The target was the cell division protein ZapA from Ligilactobacillus.

Target sequence: MSYMKRRFKLKLGGNEYTIIGNTTPKKMDAVSRLLNEQLAEISKQMPSLSTEKAAILLAINAMSDCLEKQEELDRLREEKGSK

Starting minibinder sequence: MKLNLSPEQLKKLDALSAEDVKELLNMLVDIIQDPDFPVDGIEPDNPEGLSGSEKMNALVIAGFAGAFAADEPPSPRIRRKYREFLKKLEEFLS

In silico complex, binder last:
Amino acid sequence: MSYMKRRFKLKLGGNEYTIIGNTTPKKMDAVSRLLNEQLAEISKQMPSLSTEKAAILLAINAMSDCLEKQEELDRLREEKGSK
Amino acid sequence: MKLNLSPEQLKKLDALSAEDVKELLNMLVDIIQDPDFPVDGIEPDNPEGLSGSEKMNALVIAGFAGAFAADEPPSPRIRRKYREFLKKLEEFLS
Repeated sequence: MSYMKRRFKLKLGGNEYTIIGNTTPKKMDAVSRLLNEQLAEISKQMPSLSTEKAAILLAINAMSDCLEKQEELDRLREEKGSK
Repeated sequence: MKLNLSPEQLKKLDALSAEDVKELLNMLVDIIQDPDFPVDGIEPDNPEGLSGSEKMNALVIAGFAGAFAADEPPSPRIRRKYREFLKKLEEFLS
């Protein structure tokens, strides 16, 4: 519920990473599956795309979604006046 | 700014030089290394088998995956740095 940084193993594109972050194992697992689906889709549509460029695409999708969600939350909070 | 890249933008991304791609990756790494970034201690599990560029790719992928999973929204400073990255990307893809 609160700030609790945990160690996670994240498997993406056949590689494993260790990260420390404030999330749950369930959320991290769901994000891992989503990103692997995005990597698979990129590889299918653009099989010659380098891994560097694929990493850039994944970063864009992940951060843009976070920013869009934050902007929507801010708008909803302003409209409702509750906090 | 949202970036669902069009087929045209994807073609331009694929055509970027290695130097331009490295510049973009370095900007993303700068975001990940900011103290406000919600993810720490990013390490690939098998670093000895990775080149310098592969280590950079690993850092970017794991960092932004962790940020996507984080319960905390990105700080104003992180959002500003990301907007600067998007401006640079747009220049390359325009």

Every structure and outcome described here was computed, not measured in an assay.

When Y82F was modeled in the binder's fourth helix, the complex was about as stable as before. Tyrosine had packed against target M63 and L67 and hydrogen-bonded to S64 and the backbone of I60. Phenylalanine, lacking the hydroxyl, gave up both bonds but kept the packing and reached target A59. The bonds therefore seemed dispensable, and the starting design remained the current lead.

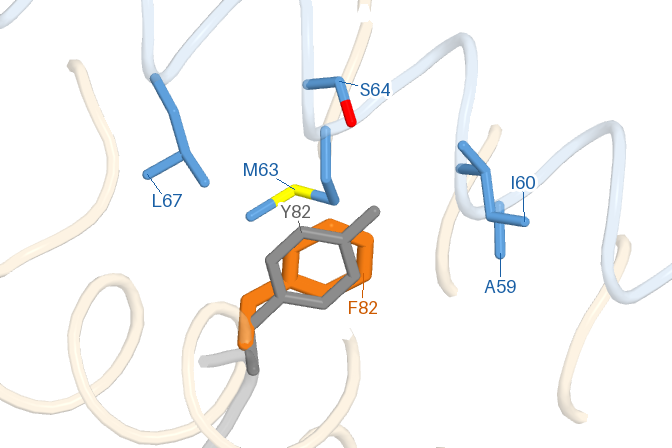
Y82F beside target I60, M63, S64 and L67, with the old side chain gray, the new one orange and target residues blue. Each close-up shows one of several predicted models, with close polar atoms joined by dashes; the text counts only contacts that most of the models share.

The loop replacement D71K left the predicted interaction essentially alone. Reversing the charge removed a salt bridge to target K27, but lysine kept the backbone hydrogen bond to N22 and rested against N22 and T23. New contacts elsewhere, including a salt bridge from binder R83 to target E71, may have offset the loss. The replacement was not kept.

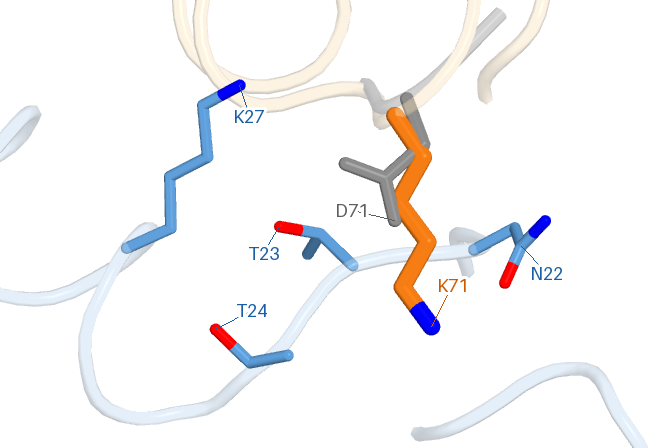
D71K with target N22, T23, T24 and K27.

With Y82E, the binder was expected to bind about equally well. Of tyrosine's partners, glutamate retained only target M63, which binder F85 and L86 now also touched. The fourth helix apparently could manage without a ring at this position, and the current lead stood.

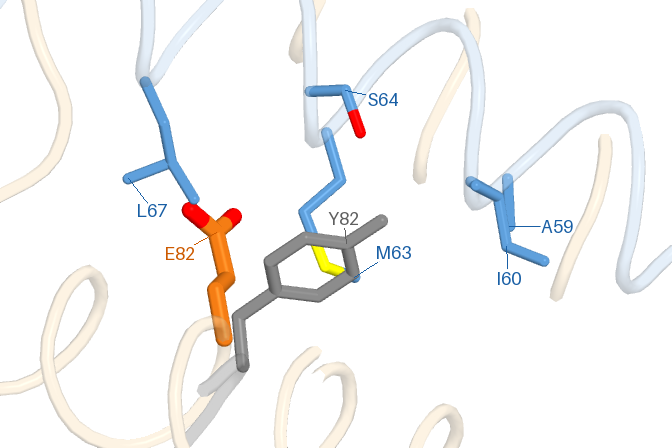
Y82E near target I60, M63, S64 and L67.

Modeling P74F, in the loop before the fourth helix, left the complex largely unaffected. Proline had only grazed target M63 and L67, whereas phenylalanine lay against both and against C66. The added contact brought no clear advantage, so proline stayed.

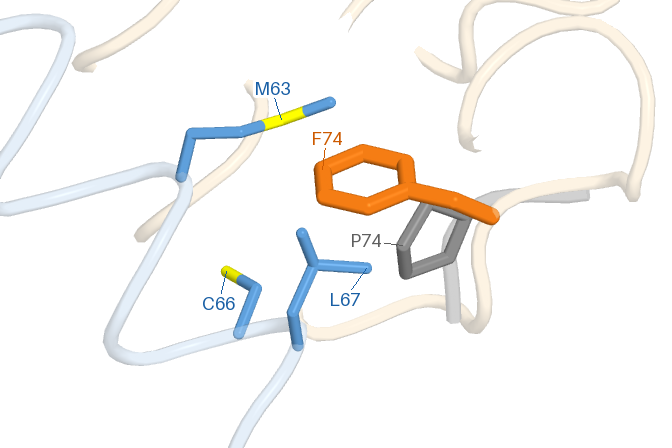
P74F alongside target M63, C66 and L67.

The effect of N57A, in the third helix, was to strengthen the predicted interaction. Asparagine had hydrogen-bonded to target T51 and touched E52; alanine packed against both. Hydrogen bonds also appeared from binder S53 to target E52 and between the backbones of binder G41 and target I20, although a few other contacts were lost. A small, helix-favoring side chain may have let the helix seat more comfortably. This variant became the current lead.

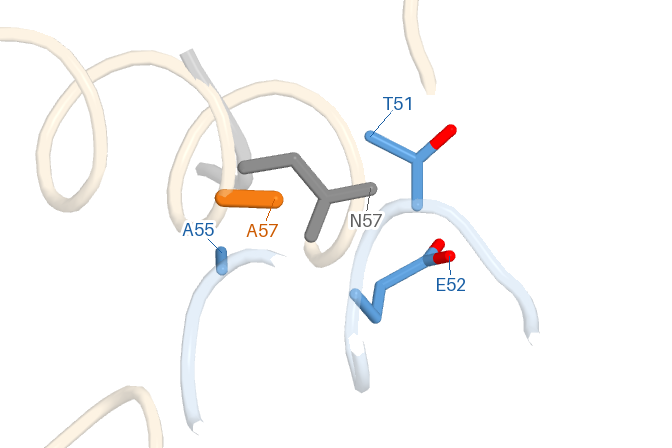
N57A facing target T51, E52 and A55.

A binder carrying L5M, in the N-terminal loop, was predicted to bind about as well as the current lead. Leucine had touched target L57, and methionine touched I60 instead. Trading one hydrophobic partner for another appeared to be an even exchange, and leucine was retained.

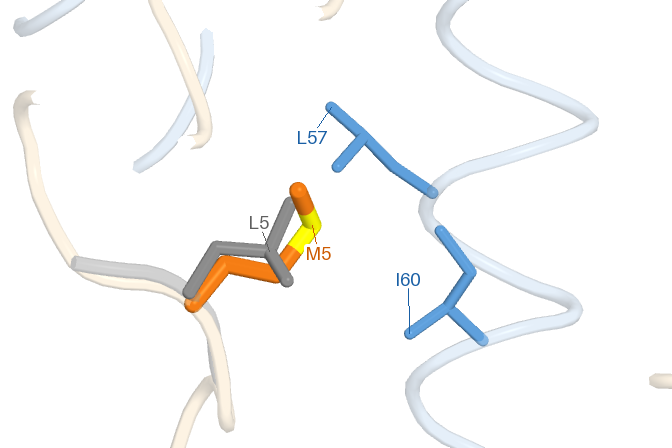
L5M with target L57 and I60.

When D40I was modeled in the binder's strand, the stability of the complex hardly changed. Isoleucine lay against target K5, as aspartate had, and made a backbone hydrogen bond to I20. A negative charge seemed unnecessary here despite the nearby lysine. The variant was set aside.

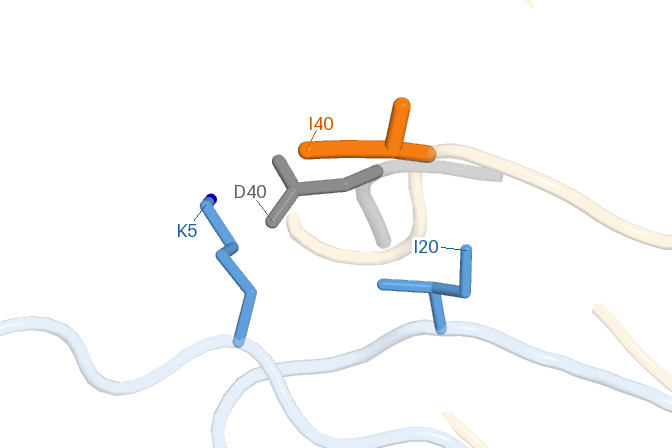
D40I next to target K5 and I20.

D40E, at the same position, also made little difference to the predicted interaction. The longer acid formed a salt bridge with target K5, packed against I20 and bonded to its backbone, while binder G41 lost its own bond to I20. Contacts seemed to have been redistributed without net benefit, and aspartate stayed.

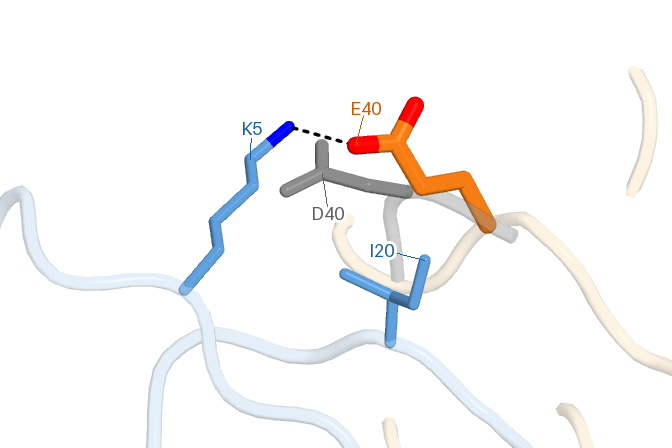
D40E next to target K5 and I20.

With F68M in the third helix, the binder was predicted to bind better. Phenylalanine had contacted target V31, L34, A62 and D65. Methionine kept the nonpolar partners and exchanged the charged D65 for L35, suggesting that a flexible chain fitted this hydrophobic patch better than a rigid ring. New contacts from binder L3 and N4 to target L57 and N61 may also have helped. F68M joined N57A in the current lead.

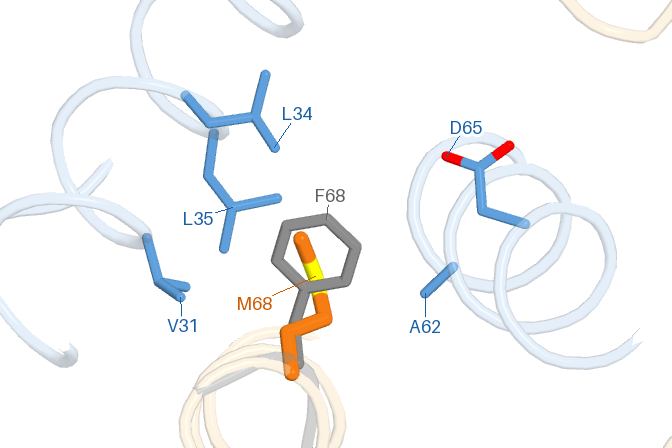
F68M among target V31, L34, L35, A62 and D65.

Modeling L24S in the second helix left the complex about as stable as before. Serine, though small and polar, still touched target I56 as leucine had. Binder V21 now reached that residue too, perhaps making up for the missing bulk. The replacement was not carried forward.

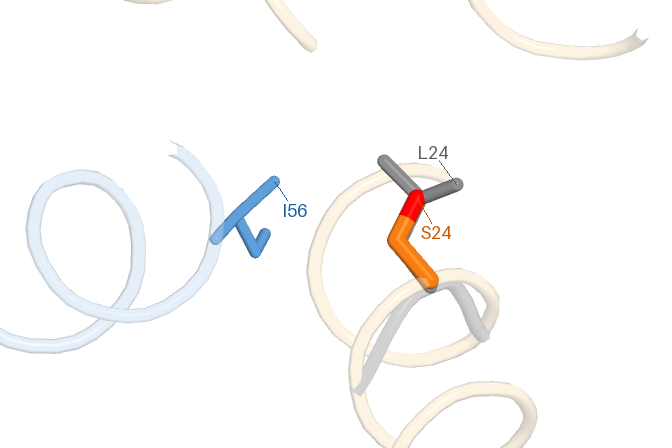
L24S beside target I56.

D45M, in the loop after the strand, neither clearly strengthened nor weakened the predicted interaction. Aspartate had made a backbone hydrogen bond to target E16 while sitting close to its like charge. Methionine packed against target E16 and Y17 without that bond. Relief of repulsion may have balanced the loss, and the current lead was unchanged.

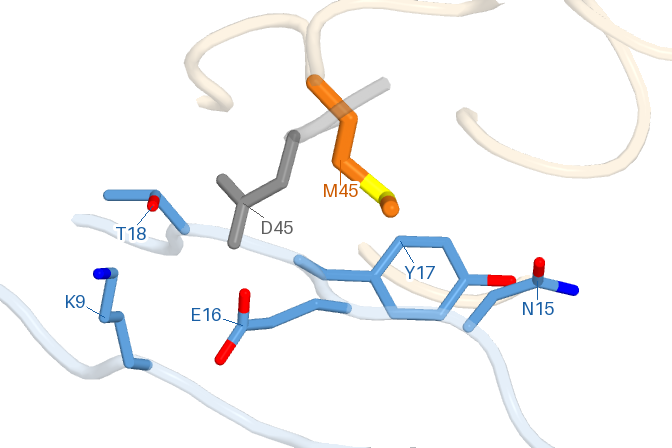
D45M near target K9, E16, Y17 and T18.

With Y82V, the binder was expected to bind worse. Valine kept target M63 and L67 but missed C66, which tyrosine reached in the current lead, and the salt bridge from binder D71 to target K27 disappeared. Because glutamate had been tolerated here, albeit in the starting design, losing the ring was probably not the whole explanation. Valine's β-branched shape, which suits helices poorly, may have contributed. Tyrosine was kept.

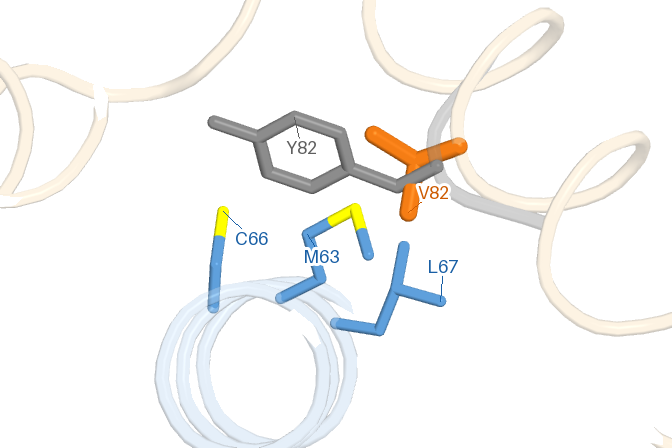
Y82V facing target M63, C66 and L67.

When L13M was modeled in the first helix, the complex was essentially unaffected. Methionine preserved leucine's contact with target L57 and extended to K53 and I56, while binder L3 let go of target L57. The wider reach gave no evident gain and was not adopted.

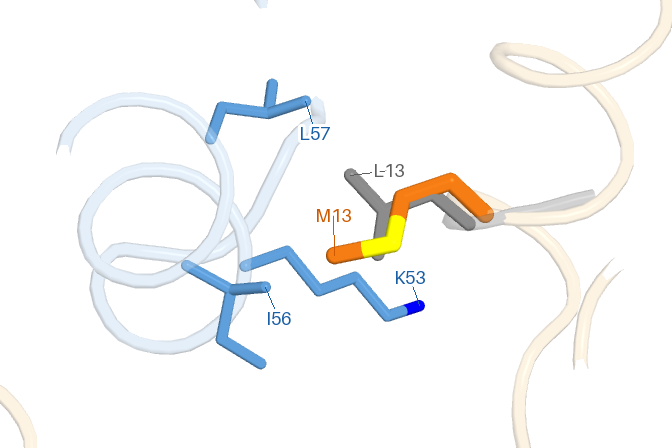
L13M with target K53, I56 and L57.

L25I, in the second helix, weakened the predicted interaction. Both isomers packed against target E52 and I56. Binder L3 lost target L57, but that had also happened in neutral variants, so the contacts did not explain the result. Branching close to the helical backbone was one possible cause. Leucine stayed.

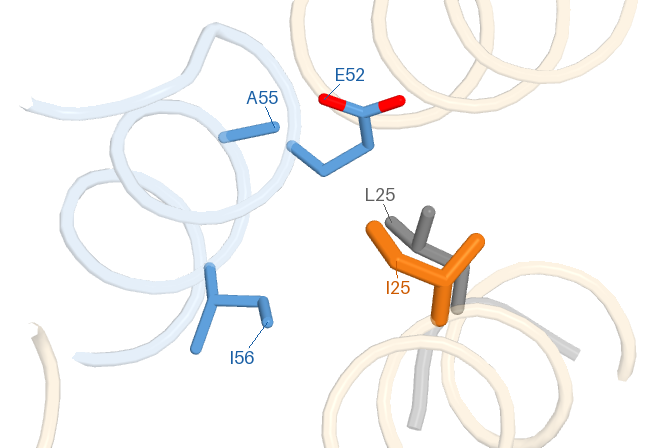
L25I near target E52, A55 and I56.

With L25P in the second helix and R79K in the fourth, the binder was predicted to bind far worse. Proline kept target I56 but lost E52; binder V21 also lost that glutamate, and binder D14 lost its salt bridge to target K53. Lysine preserved arginine's packing against target L67 and Q70 and added a hydrogen bond to Q70. Helix disruption by proline was the likelier cause, although neither replacement was tested alone. Both were dropped.

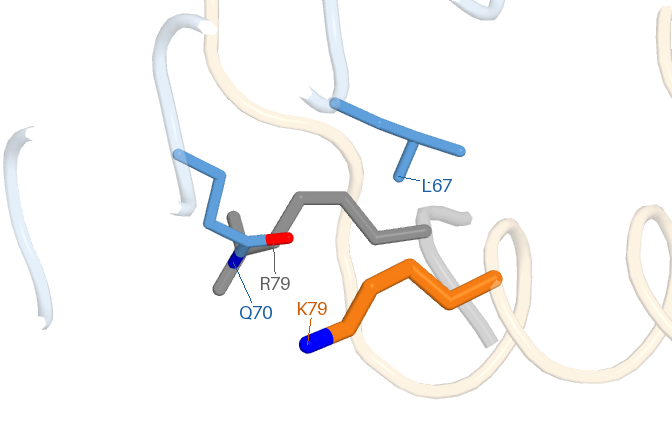
R79K beside target L67 and Q70.

When G41I was modeled in the strand, the complex was destabilized. Isoleucine gained contact with target I19 but lost glycine's backbone hydrogen bond to I20. Binder E43 also lost its backbone bond to target T18 and its salt bridge to R7. The added bulk apparently disturbed the pairing of the two strands, and glycine was retained.

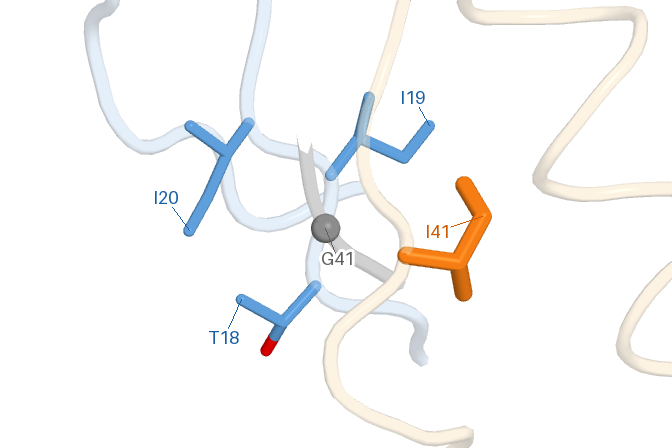
G41I alongside target T18, I19 and I20.

Together, P44I in the strand and A58L in the third helix strengthened the predicted interaction. Proline had merely brushed target E16, whereas isoleucine packed against Y17. Leucine kept alanine's contact with that same tyrosine and extended to target N15. Larger nonpolar side chains may have covered the ring more fully, and isoleucine generally suits a strand better than proline, but their contributions could not be separated. Both entered the current lead.

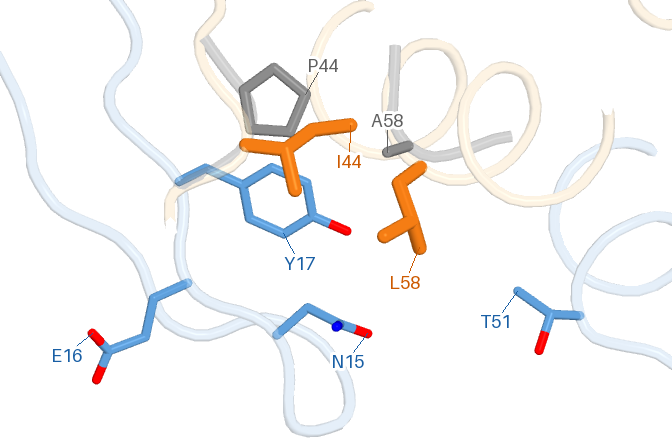
P44I and A58L with target N15, E16, Y17 and T51.

A binder with L28F in the second helix was expected to bind less well. Phenylalanine touched target I56, A59 and M63, just as leucine had, while binder D71 lost its backbone bond to target N22. The local contacts offered no explanation, though the larger ring might have shifted the binder. The variant was discarded.

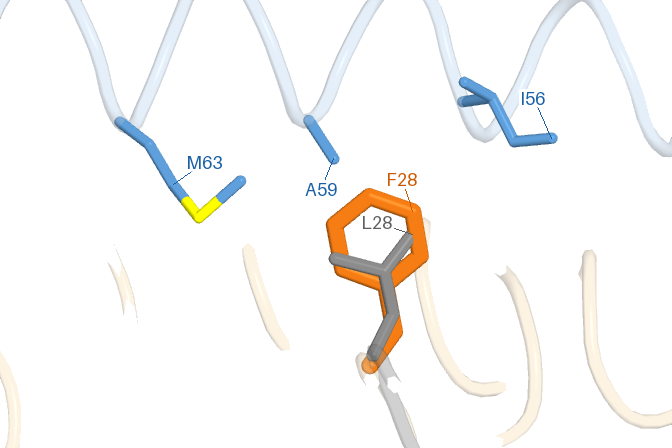
L28F facing target I56, A59 and M63.

When D45F, just after the strand, and R79H, in the fourth helix, were modeled together, stability was about the same. Phenylalanine kept the backbone bond to target E16 and lay against E16, Y17 and T18. It removed the like-charge pairing with E16, but also a salt bridge to target K9 and a hydrogen bond to T18. Histidine retained target L67 and Q70 but lost C66. Gains and losses may have canceled, and neither replacement was kept.

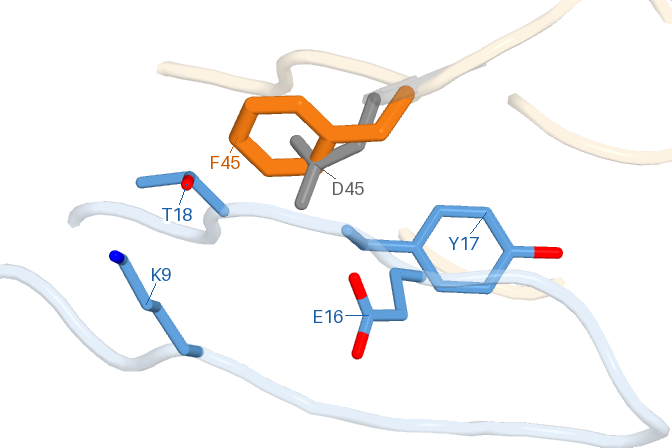
D45F near target K9, E16, Y17 and T18.

The best design overall carried P44I, N57A, A58L and F68M. It ranked far above the start in the predictions, and its interface was modeled with confidence.

Final sequence: MKLNLSPEQLKKLDALSAEDVKELLNMLVDIIQDPDFPVDGIEIDNPEGLSGSEKMALLVIAGFAGAMAADEPPSPRIRRKYREFLKKLEEFLS

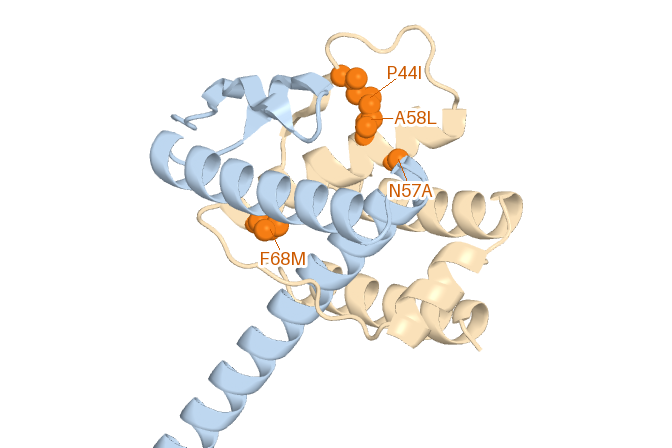
The final complex, with the target pale blue, the binder pale orange and the side chains from P44I, N57A, A58L and F68M as orange spheres.

Against ZapA, the predictions favored a binder that paired with the target's strand and laid nonpolar side chains along its helices. Binder D40, G41, E43 and D45 supplied backbone bonds to target I20, T18 and E16, with glycine preferred to isoleucine at position 41. The gains came from a small residue at binder position 57 against target T51 and E52, a flexible hydrophobic one at 68 against V31, L35 and A62, and larger aliphatic residues at 44 and 58, taken together, around Y17. Leucine was favored at binder positions 25 and 28, both against target I56, and tyrosine at 82 covered target M63, C66 and L67.

The predictions disfavored bulk at binder position 41, an aromatic ring at 28, β-branched residues at helical positions 25 and 82, and probably proline at 25. They were largely indifferent to the charge changes tried at 40, 45 and 71 and to extra contact at 13 and 74, suggesting that side-chain fit and intact strand pairing mattered more than simply adding contacts.